# Nanobody variants against a Streptomycetaceae NUDIX protein

The target is a NUDIX domain-containing protein from Streptomycetaceae, and the sequence used may be a single domain of it.

Target sequence: MSDLPSISVSVKAAIIHGGKVLLLSYDDSADGGCFHYNLPGGKAIEGESLRDAVVRKVRQETGLAVRTVRSMFVMEYVPGQFGKNLGPQHKTQHNFLAEITDGRTAPRFSDPRDPIQLGFEWVPLDQLTTKTLIPQVAPAILAALTDTRDALVDRAQ

The binder is a nanobody (VHH) of 123 residues.

Starting sequence: EVQLVESGGGLVQPGGSLRLSCAASGFTFNYYVMSWVRQAPGKGLEWIGRISYYGYANYNPSLKSLVTISRDNSKNTLYLQMNSLRAEDTATYYCARSDGFGSGGGIDGLDYWGQGTTVTVSS

Predicted complex (target, then binder):
Amino acid sequence: MSDLPSISVSVKAAIIHGGKVLLLSYDDSADGGCFHYNLPGGKAIEGESLRDAVVRKVRQETGLAVRTVRSMFVMEYVPGQFGKNLGPQHKTQHNFLAEITDGRTAPRFSDPRDPIQLGFEWVPLDQLTTKTLIPQVAPAILAALTDTRDALVDRAQ
Amino acid sequence: EVQLVESGGGLVQPGGSLRLSCAASGFTFNYYVMSWVRQAPGKGLEWIGRISYYGYANYNPSLKSLVTISRDNSKNTLYLQMNSLRAEDTATYYCARSDGFGSGGGIDGLDYWGQGTTVTVSS
Repeated sequence: MSDLPSISVSVKAAIIHGGKVLLLSYDDSADGGCFHYNLPGGKAIEGESLRDAVVRKVRQETGLAVRTVRSMFVMEYVPGQFGKNLGPQHKTQHNFLAEITDGRTAPRFSDPRDPIQLGFEWVPLDQLTTKTLIPQVAPAILAALTDTRDALVDRAQ
Repeated sequence: EVQLVESGGGLVQPGGSLRLSCAASGFTFNYYVMSWVRQAPGKGLEWIGRISYYGYANYNPSLKSLVTISRDNSKNTLYLQMNSLRAEDTATYYCARSDGFGSGGGIDGLDYWGQGTTVTVSS
């Protein structure tokens, strides 16, 4: 048996269009939660760059065509260490700035549809901190938008 | 090791009812959100619904009137009650475990799946 723990790697996209960011809305009351938002995204897969994972997951979760602009920040969740129970999986979440490539802004539900997802909302950036995100990354998104540096160095340039 | 074993499938006439069971072992069942997912022959997956560790369920809106998900934590068992069955409900039915309590990521968040049990609704 392997004694080495596994750490999940996921990507999320802040898709910015017209001064708004796309959020997905959920009702997570099944876990003792509430109505909340998250960014589109999901698990990376072996052999795929994180920037390509953003494009794939955005297509899967929203039907939108995007390009990955730059890395914004990384968030880590370690079960049992952060006060909020977000499940048993040790995770890193790599958050990217993305932009729409074909002018189409109307998202659609994934197939199969996630039963706890209620919908989508284009949220003005100046209202972003009024929304409950889980995880609450709204301040980090806003801070990262004032900095044009790309935090991810890869050699595929 | 995590195991999920579905049972209760079989042949049923249109308009009938069927209750599927999923026996769970190898993990602390009470701590996990559980789901039912189905796949009709030649079709994609359809996420039926999910249920919290203390029994609150959320359903795919297109199936909400047809199904009820429940769990018995003392028996480590998940249930799917289906009523008024139609030919289009013919499918393999899977139980699955969520890899956490968070939202997002779609079907990728279901980390362990049973082998499935087949329901056939005669035309």

The site spans target strand residues such as Tyr26, His36, Asn38 and Lys43, the helical Lys57 and Glu61, and loops around Ala30, Leu86 and Asp114. Numbering runs sequentially along each chain, without an antibody scheme. All structures and binding effects here are model predictions, and experiments might show otherwise. Each mutant is built on, and compared with, the best design so far, called the incumbent.

## F101S

With F101S, in CDR3, predicted affinity falls sharply. The binder's Phe101 lies against target Asn85, Leu86 and Gly87, whereas the serine mutant cannot be placed reliably on the target. A small polar side chain probably cannot replace the broad surface that the ring offers this loop.

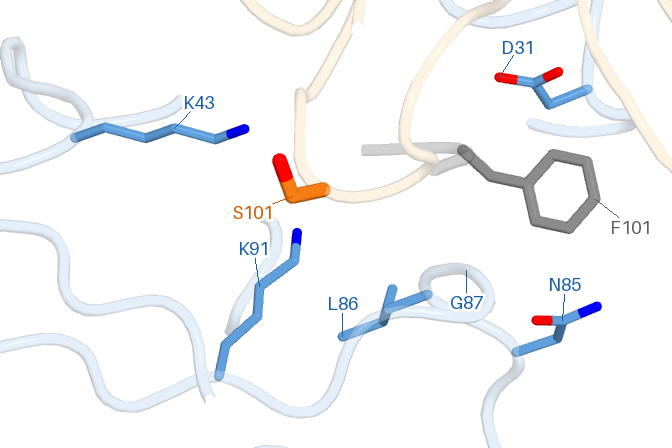
F101S overlaid on the earlier pose, with the old side chain gray, the new one orange and target residues, including Asn85, Leu86 and Gly87, blue. Throughout, dashed lines are the polar contacts of just the one model drawn; some don't hold up in repeat predictions, and the text doesn't count them.

## I107W

The CDR3 change I107W is expected to hurt binding. Binder Ile107 makes a nonpolar contact with target Pro112, and with tryptophan the binding arrangement becomes uncertain. Aromatic rings often pair well with proline, but the indole may be too bulky here.

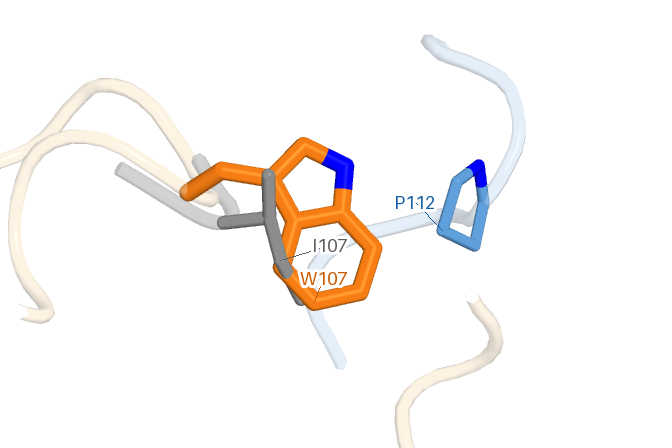
I107W beside target Pro112.

## Y56R

Y56R, in CDR2, weakens the modelled interaction. The binder's Tyr56 rests on target Ala30, while the arginine mutant has no dependable placement. A flat ring plausibly covers alanine's methyl group better than a flexible, charged chain does.

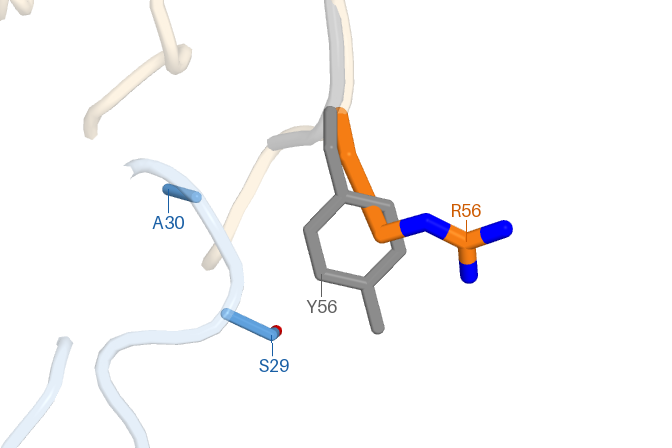
Y56R overlaid on the earlier pose, near target Ser29 and Ala30.

## Y54Q

With Y54Q, also in CDR2, predicted affinity rises. Binder Tyr54 has no consistent partner, and Gln54 only grazes target Ala30, so the contacts do not explain the gain. This mutant becomes the incumbent.

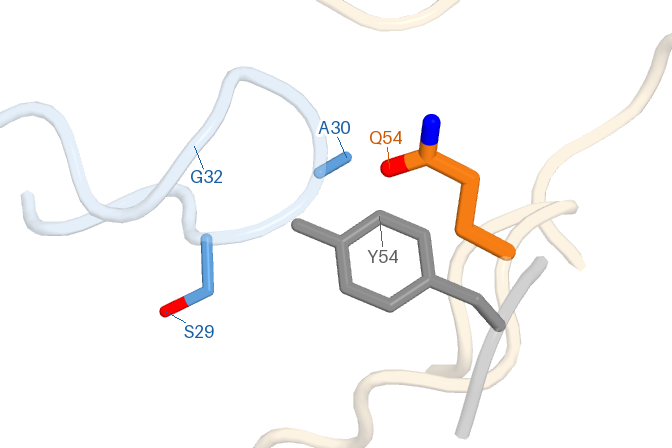
Y54Q with target Ser29, Ala30 and Gly32.

## G105N

G105N, in CDR3, is predicted to diminish binding greatly. The backbone of binder Gly105 hydrogen-bonds to target Lys57, and with asparagine the model settles on no clear complex. Asparagine has the same backbone bonding groups, so the likelier trouble is its added bulk or the loss of glycine's freedom to turn tightly.

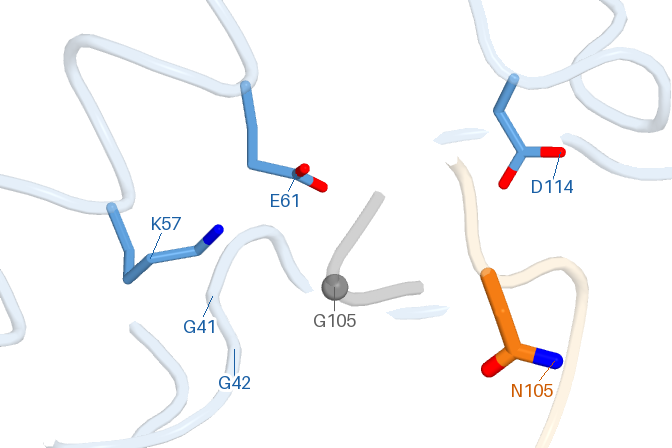
G105N overlaid on the earlier pose, near target Gly41, Gly42, Lys57 and Glu61.

## D99N

The CDR3 mutant D99N is far less likely to bind, by the model. Binder Asp99 forms a salt bridge with target Lys43, while the mutant yields no trustworthy arrangement. Asparagine is nearly the same shape but neutral, which points to the negative charge as the feature that matters.

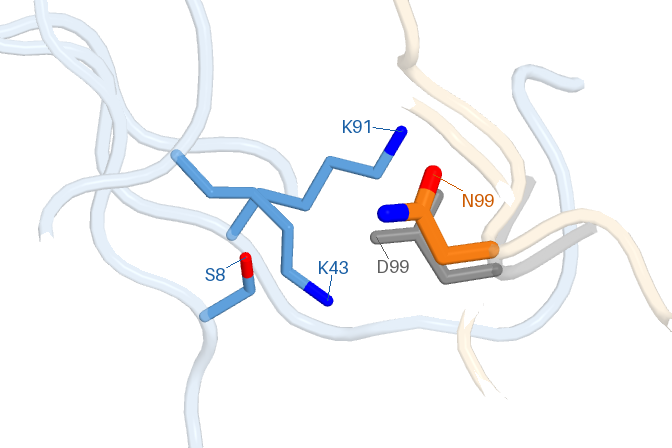
D99N overlaid on the earlier pose, with target Ser8, Lys43 and Lys91.

## S103R

Under S103R, in CDR3, the modelled interaction gets much weaker. Binder Ser103 sits against target Tyr26 and His36, hydrogen-bonds to His36, and has a backbone hydrogen bond to Asn38. The arginine mutant's placement is uncertain, probably because so long a side chain cannot fit where serine does.

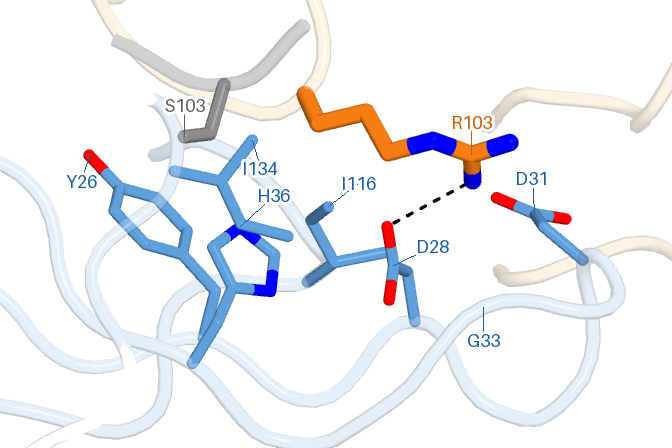
S103R among target Tyr26, Asp28, His36 and Ile116.

## Y31D

Y31D, in CDR1, is expected to help binding. The binder's Tyr31 only brushes target Pro88, and the aspartate replacing it holds no lasting contact. The ring appears dispensable, though no direct interaction accounts for the improvement. The incumbent now carries Y31D+Y54Q.

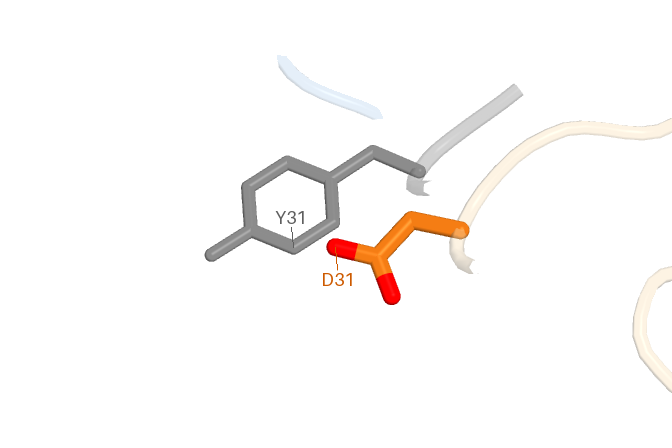
Y31D, with no target residue near enough to be drawn.

## D99G

Predicted affinity falls steeply with D99G in CDR3. Glycine removes the carboxylate that pairs with target Lys43, and no reliable complex emerges. Together with D99N, this suggests that neither a similar shape nor extra flexibility substitutes for the charge.

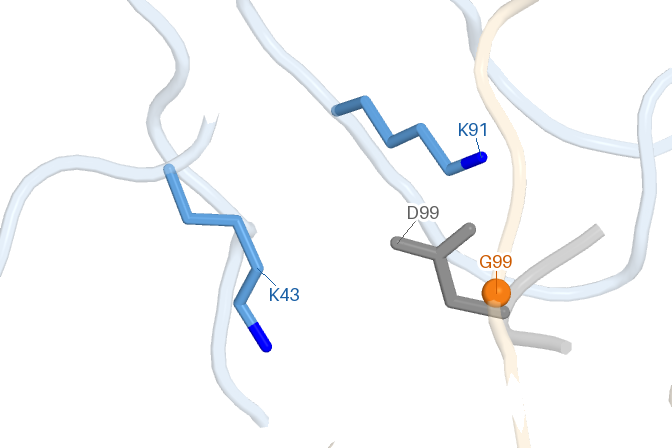
D99G with target Lys43 and Lys91.

## S103G

S103G, in CDR3, is predicted to boost binding. The binder gives up serine's packing against target Tyr26 and His36, but Gly103 has backbone hydrogen bonds to both His36 and Asn38. Elsewhere, binder Gly104 gains a backbone hydrogen bond to target Tyr26, binder Arg50 gains a salt bridge with target Asp114, and binder Tyr56 recovers its starting contact with target Ala30. The bond from binder Gly105 to target Lys57 is lost.

Removing the side chain may let the loop settle more comfortably against the strands. The result also suggests that G105N suffers from more than a missing hydrogen bond. S103G joins the incumbent.

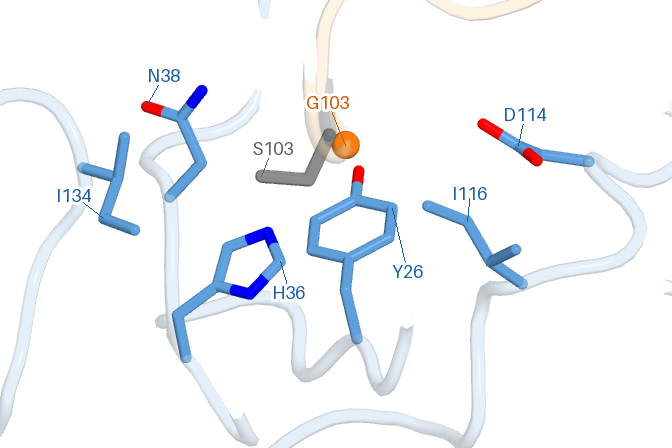
S103G among target Tyr26, His36, Asn38 and Asp114.

## S52N

S52N, in CDR2, leaves predicted affinity about level. Binder Ser52 touches the target's Asp31, whereas Asn52 finds no regular partner. That contact seems to contribute little, and the incumbent keeps serine.

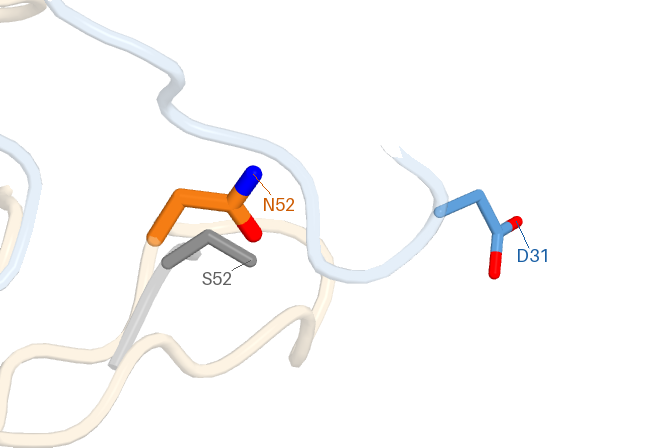
S52N beside target Asp31.

## G103N

The modelled interaction gets far weaker with G103N in CDR3. Where glycine offers only backbone bonds, binder Asn103 presses against target Tyr26, His36 and Ile116 while still hydrogen-bonding to His36 and Asn38. Its neighbours lose out: binder Asp99 parts from target Gln89, binder Phe101 from target Gly87, and binder Gly104 no longer bonds to target Tyr26.

The side chain probably wedges the loop out of position despite its own added contacts. A space limit fits the whole series, with glycine ahead of serine, and asparagine and arginine far behind.

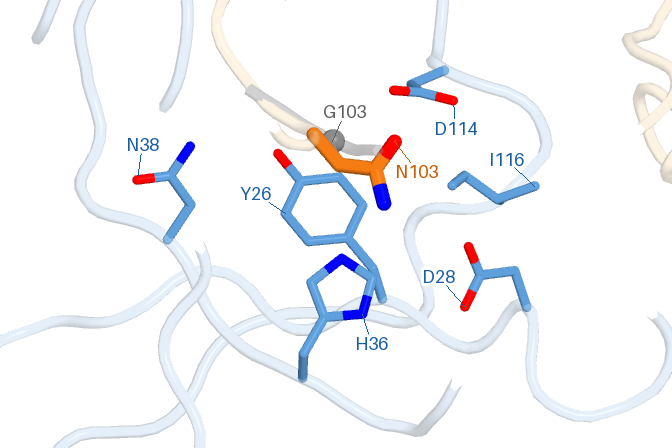
G103N among target Tyr26, His36, Asn38 and Ile116.

## G102Y

By the model, the CDR3 mutant G102Y is about as likely to bind as the incumbent. Binder Gly102 makes only glancing contact with target Asp28, His36 and Ile116, while Tyr102 lies against His36, Leu86, Ile134 and Pro135. Binder Phe101 also reaches target Pro88, but binder Arg50 loses its salt bridge with target Asp114 and its contact with Pro115. Gains and losses may cancel, and the change is not kept.

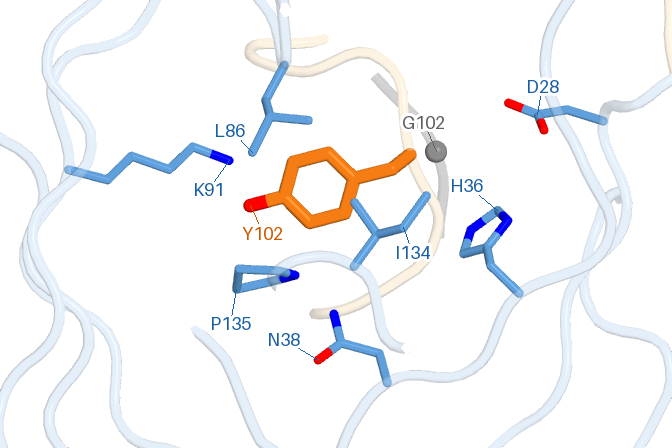
G102Y with target His36, Leu86, Ile134 and Pro135.

## Q54R

Q54R, in CDR2, is expected to make little difference to binding. Binder Gln54 now skims target Asp31 and Gly32, and Arg54 rests against that aspartate without forming a salt bridge. This seemingly peripheral position accepts either flexible polar residue, and glutamine stays.

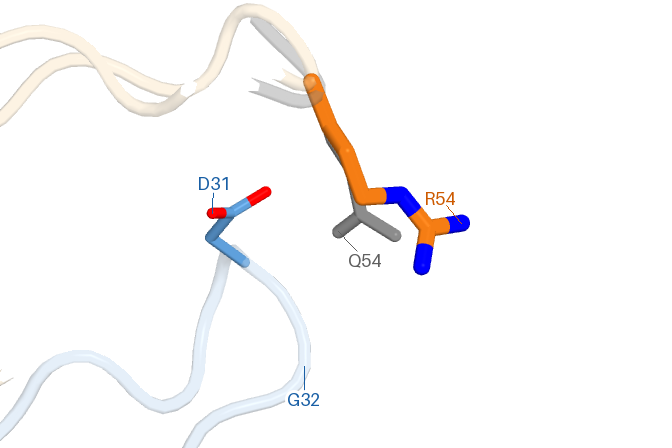
Q54R beside target Asp31 and Gly32.

## D99R

D99R, in CDR3, is predicted to diminish binding severely. In place of aspartate's salt bridge with target Lys43 and contact with Gln89, binder Arg99 hydrogen-bonds to target Ser8 and brings its positive charge up against Lys43. Binder Asp108 also loses a backbone hydrogen bond to that lysine, although binder Gly105 regains its bond to target Lys57. As with asparagine and glycine, the missing negative charge is the likely cause, here with repulsion added.

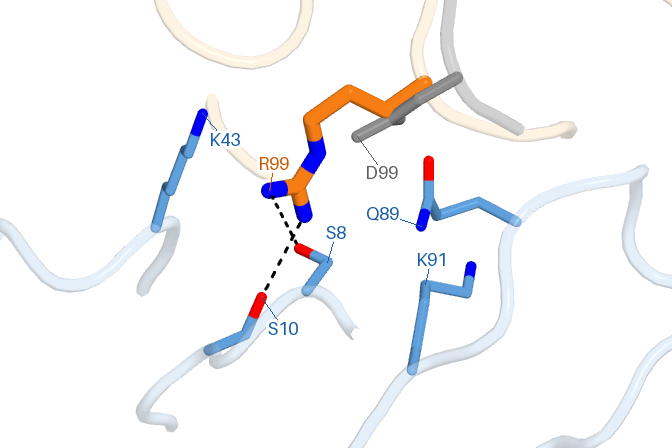
D99R with target Ser8, Lys43, Gln89 and Lys91.

## The resulting design

The best design overall is Y31D+Y54Q+S103G, with a confidently modelled interface and predicted binding far stronger than that of the start.

Final sequence: EVQLVESGGGLVQPGGSLRLSCAASGFTFNDYVMSWVRQAPGKGLEWIGRISYQGYANYNPSLKSLVTISRDNSKNTLYLQMNSLRAEDTATYYCARSDGFGGGGGIDGLDYWGQGTTVTVSS

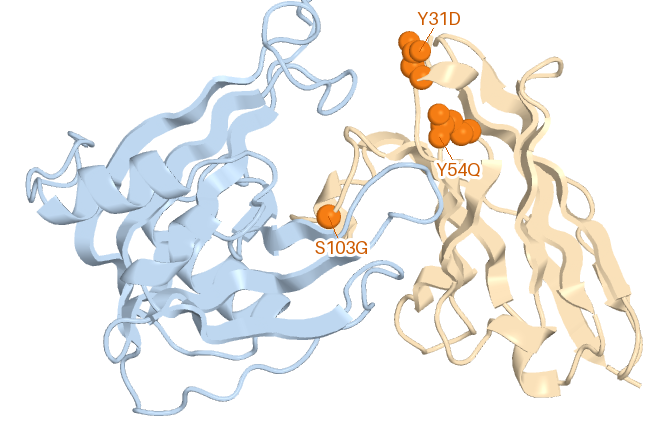
The whole final complex, with the target pale blue, the binder pale orange and side chains that differ from the start as orange spheres.

## What this target wants from a binder

The predictions favor a CDR3 with a negative charge at position 99 facing target Lys43, and an aromatic ring at 101 against the target's Asn85 to Gly87 loop. They prefer glycine at 103 and 105, within a stretch whose backbone bonds to target Tyr26, His36, Asn38 and Glu61. Isoleucine at binder position 107 suits target Pro112, and tyrosine at 56 suits target Ala30.

Other modelled contacts are untested by substitution. Binder Asp108 and Arg50 form salt bridges with target Lys57 and Asp114, respectively, and the binder's framework residues Leu45 and Trp47 cover the target's Pro112 to Pro115 loop. At the margins, the predictions favor aspartate over tyrosine at binder position 31, and glutamine or arginine at 54. Asparagine at 52 and tyrosine at 102 are tolerated without benefit.

The changes to avoid, by the model, are neutralizing or reversing the charge at 99, trading the ring at 101 or 56 for a small polar or positively charged side chain, respectively, and adding bulk at 103, 105 or 107.